The target is the response regulatory domain of PilR from Pseudomonas aeruginosa.

Target sequence: KALIVDDEPDIRELLEITLGRMKLDTRSARNVKEARELLAREPFDLCLTDMRLPDGSGLDLVQYIQQRHPQTPVAMITAYGSLDTAIQALKAGAFDFLTKPVDLGRLRELVATAL

Starting minibinder: NEEEREEELKKLKERLFYILDLLEELKDEDEEELLDIAREASRIVFRFVKSKNGFSYSAKKLEKIIEFVEEMKEEEEEQ

Modelled complex:
Amino acid sequence: KALIVDDEPDIRELLEITLGRMKLDTRSARNVKEARELLAREPFDLCLTDMRLPDGSGLDLVQYIQQRHPQTPVAMITAYGSLDTAIQALKAGAFDFLTKPVDLGRLRELVATAL
Amino acid sequence: NEEEREEELKKLKERLFYILDLLEELKDEDEEELLDIAREASRIVFRFVKSKNGFSYSAKKLEKIIEFVEEMKEEEEEQ
């Protein structure tokens, strides 16, 4: 089961469909608050979060998950594919990152690493 | 034991952060290649955390990445 955190409905839908084809159940959140509520309610095998969310940073969510849900691997998905952004995500505790547009091959590898 | 495992994780993270610092210094290189190296290094540490690989194997893989990136940095400095 995977948690998808992105405020763009098209991105959430793309990830839900793609992960579904990989036989993962998904839950989606539009912001940090919704993501925290879902994480408190049920366990997840993977979290994919956008860097920028309406009510906070995806980096803050990565740190929250590492602190409160250390068994849940977290990866960042971002439109800002700069090296600096990727390094920030990895130093915050993400195990991997993807850039938009999402490469299916890299997403498959990311899921395999998490599981 | 758990204390030994925590120390092993600390050592792997130190190598990961060193690799990431070196990659930041190579910003004039092909960013896609640098991103792939960062991703590979991070996944090595993650697999150790998930108990899929042992410390010796993980440390050796990170050292090979360090050698590769240090060689890239030497080549950049010689230009």

All structures and binding effects here are computed predictions, not measurements.

p.Phe17Val+p.Glu24Leu, placed in the starting design, leaves predicted binding about where it was. Val17 mostly withdraws from target Lys91, while Leu24 removes a like charge near target Asp84 and reaches target Leu83. The effects may cancel. The start remains the parent, which only a better variant replaces.

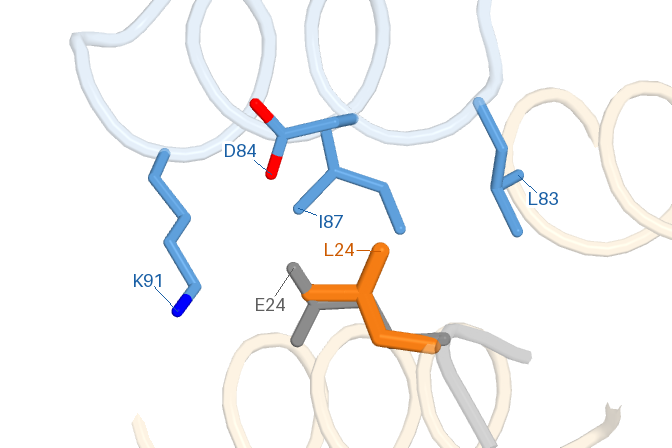
p.Glu24Leu (old side chain gray, new orange) with target Leu83, Asp84, Ile87 and Lys91 (blue). Dashes in these pictures mark polar contacts in a single prediction; the text goes by what most predictions agree on, which may be fewer bonds.

The p.Ser42Val+p.Arg43Glu variant is a weaker predicted binder than the parent. Val42 lacks the hydroxyl that bonds to the target's Phe95 backbone. Glu43 forfeits salt bridges to target Asp96 and Glu109, and another acid probably suits that patch poorly.

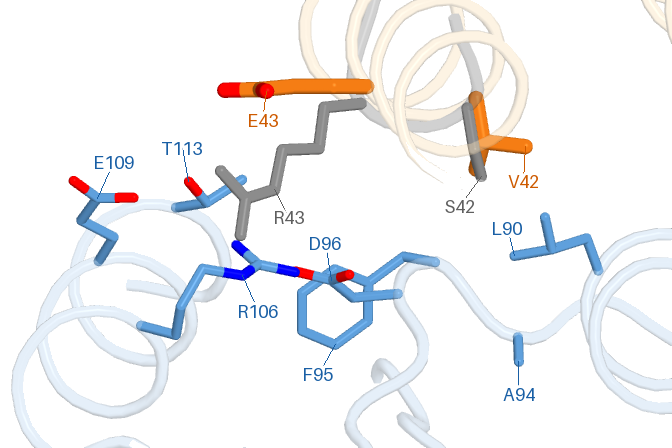
p.Ser42Val+p.Arg43Glu with target Leu90, Phe95, Asp96 and Glu109.

With p.Asp36Leu+p.Lys52Asn, the binder is expected to bind much as before. It loses a salt bridge to target Arg106 and a hydrogen bond to the target's Leu115 backbone, so both look dispensable.

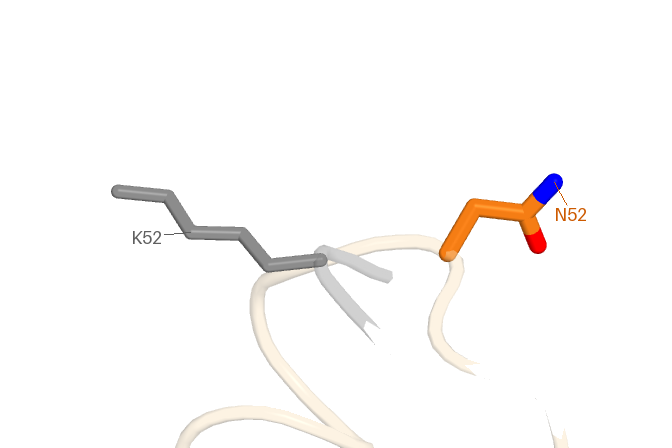
p.Lys52Asn, with the old binder overlaid on the new pose and no target residue near enough to draw.

p.Ala38Tyr+p.Arg39Tyr shifts predicted binding sharply for the worse. In the parent, Ala38 grazes target Leu90, and Arg39 pairs with target Asp96 while lying against target Phe97. The variant cannot be placed reliably, so crowding by the rings and loss of the salt bridge are only possible causes.

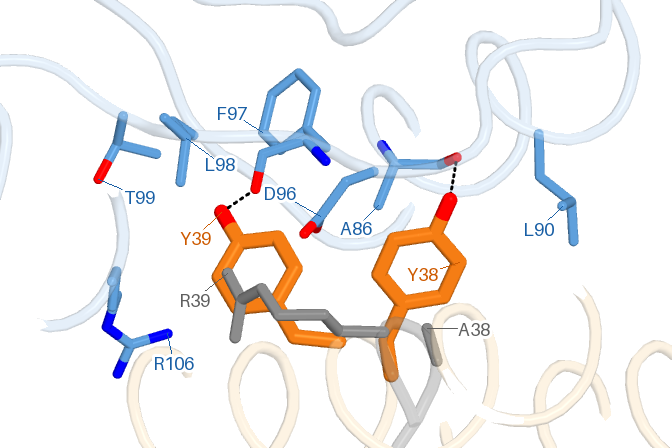
p.Ala38Tyr+p.Arg39Tyr with target Leu90, Asp96 and Phe97.

The p.Leu20Ile+p.Asp36Tyr+p.Phe46Gln variant is modelled as the weaker binder. Ile20 loses target Lys91, Tyr36 loses target Arg106, and Gln46 keeps target Phe95 and Thr113 but not Pro73 or Ala114. Poorer coverage of that largely nonpolar patch may matter, though no swap is isolated.

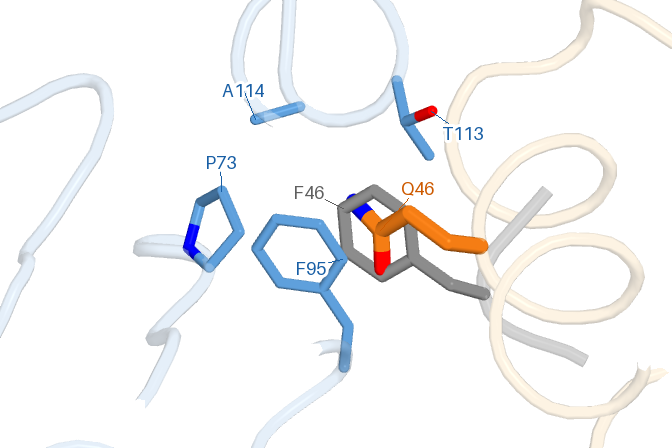
p.Phe46Gln with target Pro73, Phe95, Thr113 and Ala114.

Carrying p.Leu35Met+p.Arg43Met, the binder is predicted to bind more readily. The longer, flexible Met35 keeps target Leu83 and Phe97 and adds Ser82 and Ala86. Met43 gives up arginine's salt bridges but rests against target Asp96 and Thr113. Broader packing may outweigh the lost charge pairs. This variant becomes the parent.

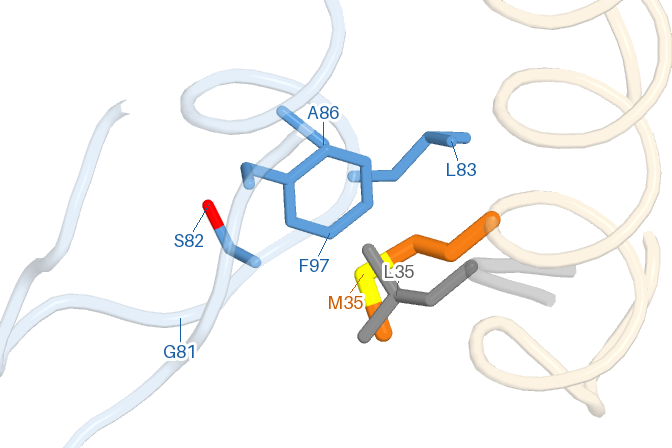
p.Leu35Met with target Ser82, Leu83, Ala86 and Phe97.

p.Leu20Phe+p.Glu24Gln leaves computed binding essentially unchanged. Phe20 covers target Ile87, Leu90 and Lys91 as leucine does. Gln24 trades a salt bridge to target Lys91 for a hydrogen bond to target Asp84, plausibly an even exchange.

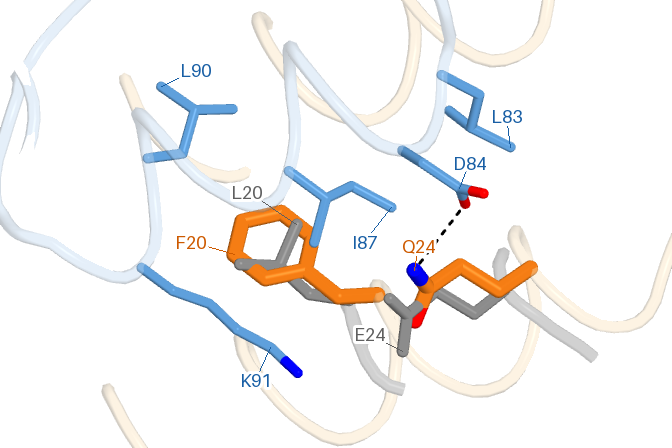
p.Leu20Phe+p.Glu24Gln with target Asp84, Ile87, Leu90 and Lys91.

The p.Asp21Glu+p.Arg39Ala+p.Phe46Val variant is a far weaker predicted binder. Glu21 and Ala39 lose the salt bridges to target Lys91 and Asp96, respectively, and Val46 retains only target Phe95. Simultaneous losses across the interface probably explain the large drop.

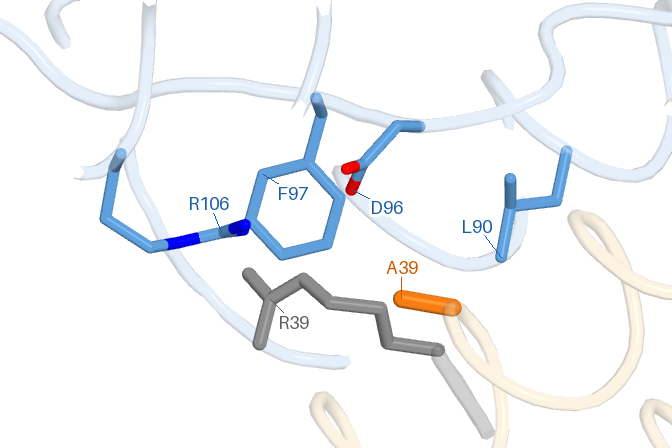
p.Arg39Ala with target Leu90, Asp96, Phe97 and Arg106.

With p.Asp30Pro+p.Val49Lys+p.Glu77Asp, the binder is expected to bind more readily. Lys49 only brushes target Gln66 and Pro70, and the other two positions stay off the interface, so contacts do not explain the gain. Proline might stiffen the binder's loop. All three swaps enter the parent.

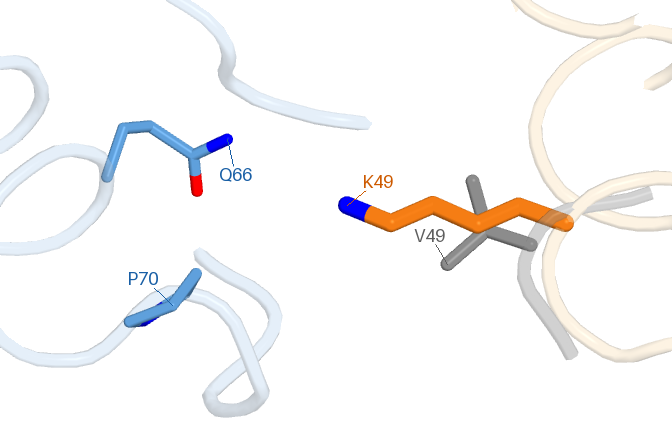
p.Val49Lys with target Gln66 and Pro70.

p.Glu31Lys+p.Ala38Gly shifts predicted binding unfavorably. Position 31 still meets target Leu83 and position 38 still grazes target Leu90, but binder Arg39 loses a hydrogen bond that the parent makes to the target's Phe97 backbone. Glycine may loosen the helix, though the charge reversal could also contribute.

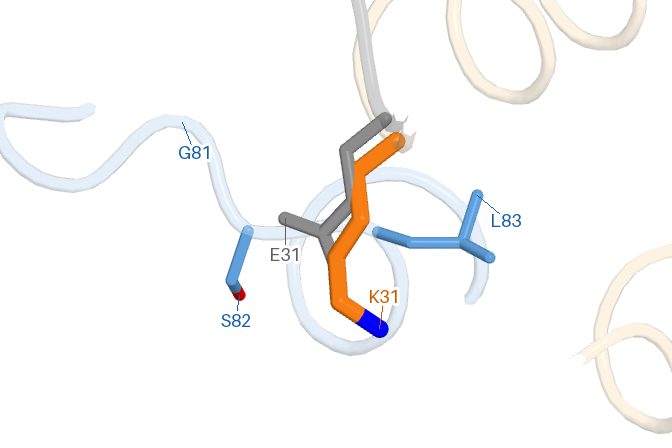
p.Glu31Lys with target Gly81, Ser82 and Leu83.

The p.Leu23Val+p.Phe46Leu variant is modelled as weaker than the parent. Val23 settles against target Leu83, but Leu46 loses target Pro73 and Ala114, as glutamine does. This suggests that position 46 needs the ring's reach as well as hydrophobicity.

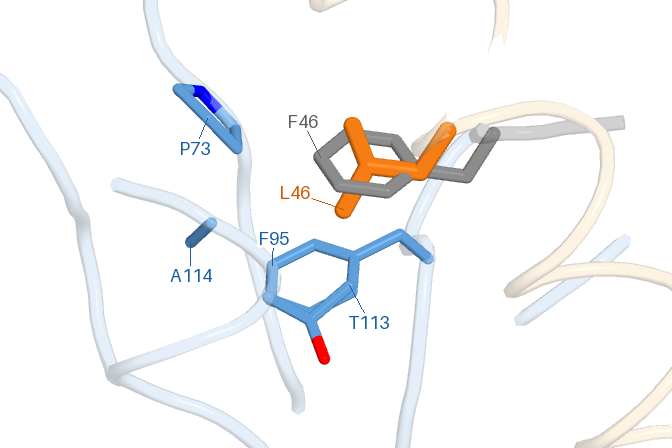
p.Phe46Leu with target Pro73, Phe95, Thr113 and Ala114.

Given p.Arg39Gln+p.Met43Ala, the binder is predicted to bind about as before. Ala43 leaves the interface, while Gln39 hydrogen-bonds to target Asp96 and the target's Phe97 backbone without placing a like charge near target Arg106. Neutral hydrogen bonding can apparently stand in for the salt bridge.

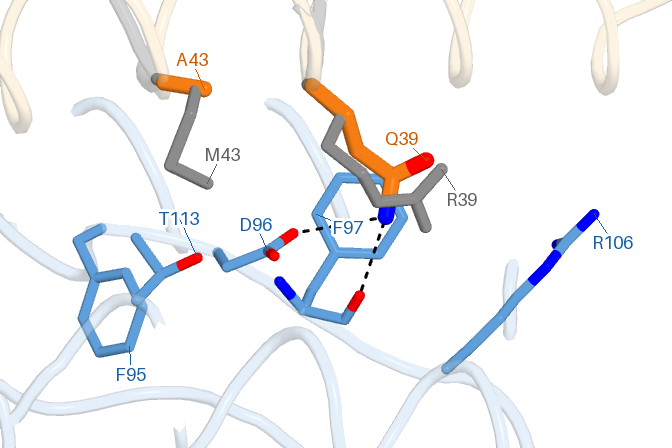
p.Arg39Gln+p.Met43Ala with target Asp96, Phe97, Arg106 and Thr113.

p.Arg39Phe+p.Phe46Asn greatly weakens computed binding. Phe39 cannot make arginine's polar bonds to target Asp96 and Phe97, and the short Asn46 holds only target Phe95. Both losses probably contribute.

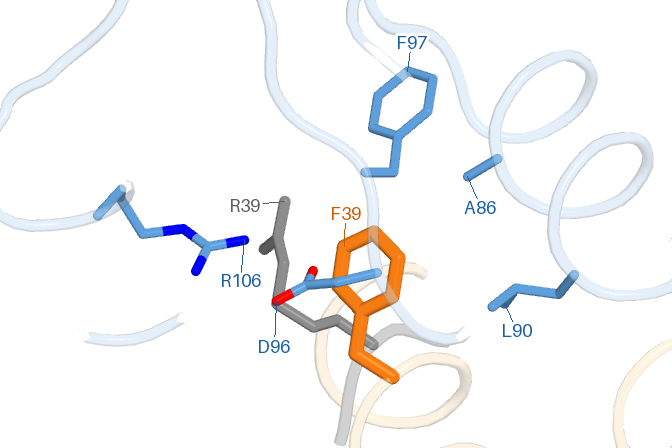
p.Arg39Phe with target Leu90, Asp96 and Phe97.

The p.Leu22Ile+p.Met43His variant is the stronger predicted binder. His43 keeps methionine's contacts, adds target Phe95 and hydrogen-bonds to target Asp96. A polar ring seems suited to this mixed aromatic and acidic site, although Ile22, off the interface, could help indirectly. Both swaps join the parent.

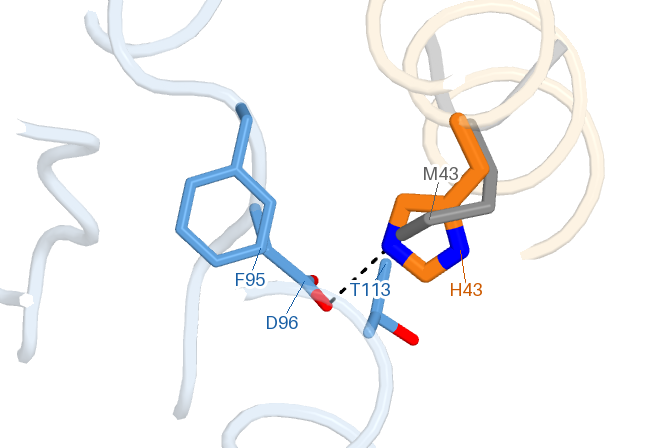
p.Met43His with target Phe95, Asp96 and Thr113.

With p.Tyr57Glu+p.Lys61Gln, the binder is expected to bind much as before. Both positions lie on its third helix and make no lasting target contact in either form.

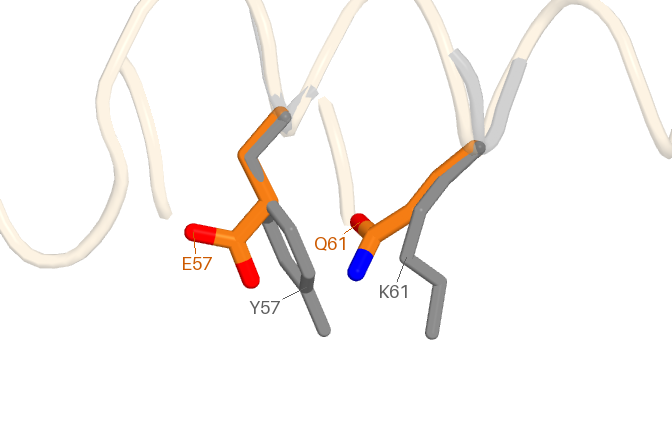
p.Tyr57Glu+p.Lys61Gln, with no target residue near enough to draw.

p.Leu20Phe+p.Arg47His+p.Asn53Ile leaves predicted binding roughly where it was. Phe20 again matches leucine's contacts, position 47 still skims target Thr113, and position 53 stays clear. Binder Lys49 and Lys50 lose hydrogen bonds to the target backbone, suggesting that these are secondary.

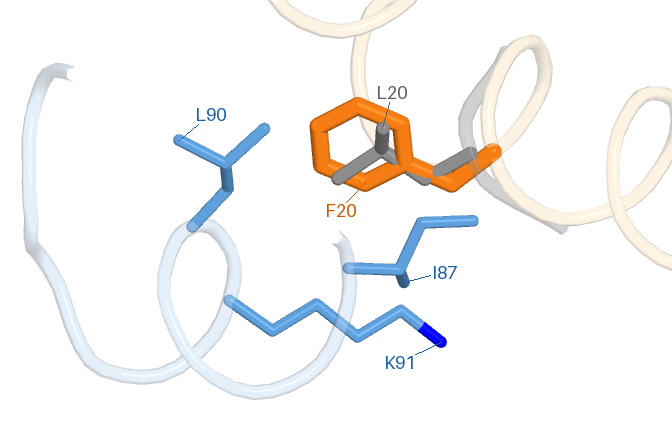
p.Leu20Phe with target Ile87, Leu90 and Lys91.

The p.Glu31Met+p.Leu34Trp+p.Arg47Leu variant is modelled as the weaker binder. Positions 31 and 34 still meet target Leu83, and position 47 remains marginal, so contacts do not explain the decline. Tryptophan's bulk finds no new partner.

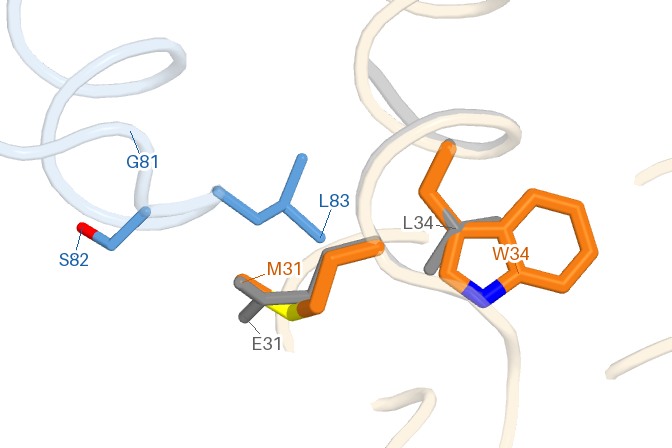
p.Glu31Met+p.Leu34Trp with target Gly81, Ser82 and Leu83.

Carrying p.Leu20Thr+p.Leu23Trp, the binder is predicted to bind far less readily. The small, polar Thr20 keeps target Ile87 but loses Leu90 and Lys91. Trp23 presses against target Leu83 and Ile87, while binder Met35 loses target Ala86. Lost coverage and wedging by tryptophan are both plausible causes.

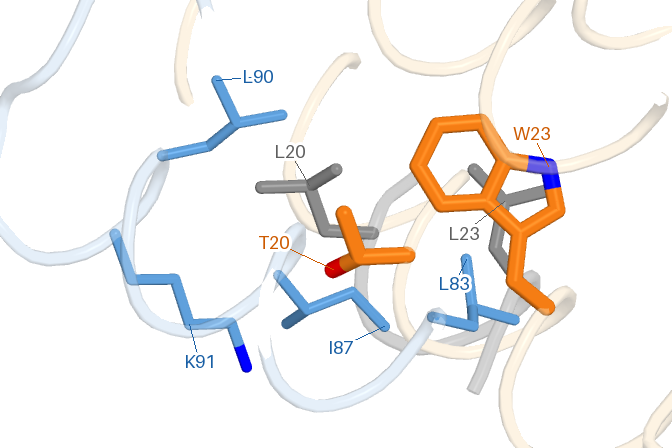
p.Leu20Thr+p.Leu23Trp with target Leu83, Ile87, Leu90 and Lys91.

The best design is the start with p.Leu22Ile+p.Asp30Pro+p.Leu35Met+p.Arg43His+p.Val49Lys+p.Glu77Asp. Its predicted binding is far better than the start's, and its interface is confidently modelled.

Final sequence: NEEEREEELKKLKERLFYILDILEELKDEPEEELMDIAREASHIVFRFKKSKNGFSYSAKKLEKIIEFVEEMKEEEDEQ

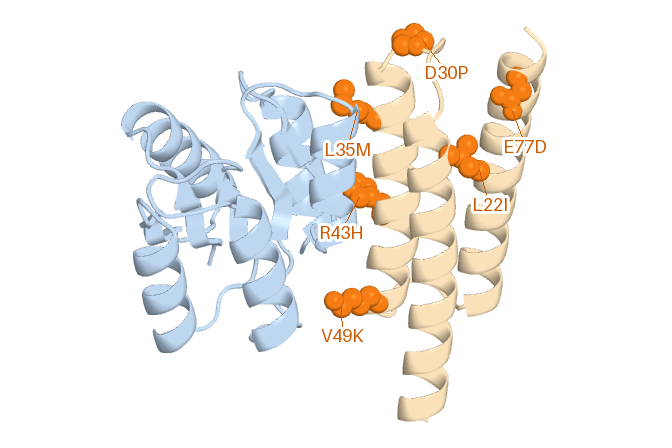
The final complex, with the target pale blue, the binder pale orange and changed side chains as orange spheres.

The predictions favor an interface carried by the binder's second helix and supported by its first. Position 20 suits leucine or phenylalanine across target Ile87, Leu90 and Lys91. Position 35 suits a flexible methionine reaching target Leu83, Ala86 and Phe97. Position 46 favors phenylalanine spanning target Pro73, Phe95, Thr113 and Ala114. Between the last two, the target's Phe95 to Phe97 stretch favors hydrogen-bonding partners on the binder: arginine or glutamine at 39, serine at 42 and histidine at 43.

The predictions disfavor smaller side chains at binder position 46, alanine or aromatics at 39, valine at 42 with an acid at 43, and threonine at 20. Replacing binder Ala38 or adding tryptophan at 23 or 34 also accompanies weaker predicted binding. Every variant combines swaps, so each single-position preference remains an inference.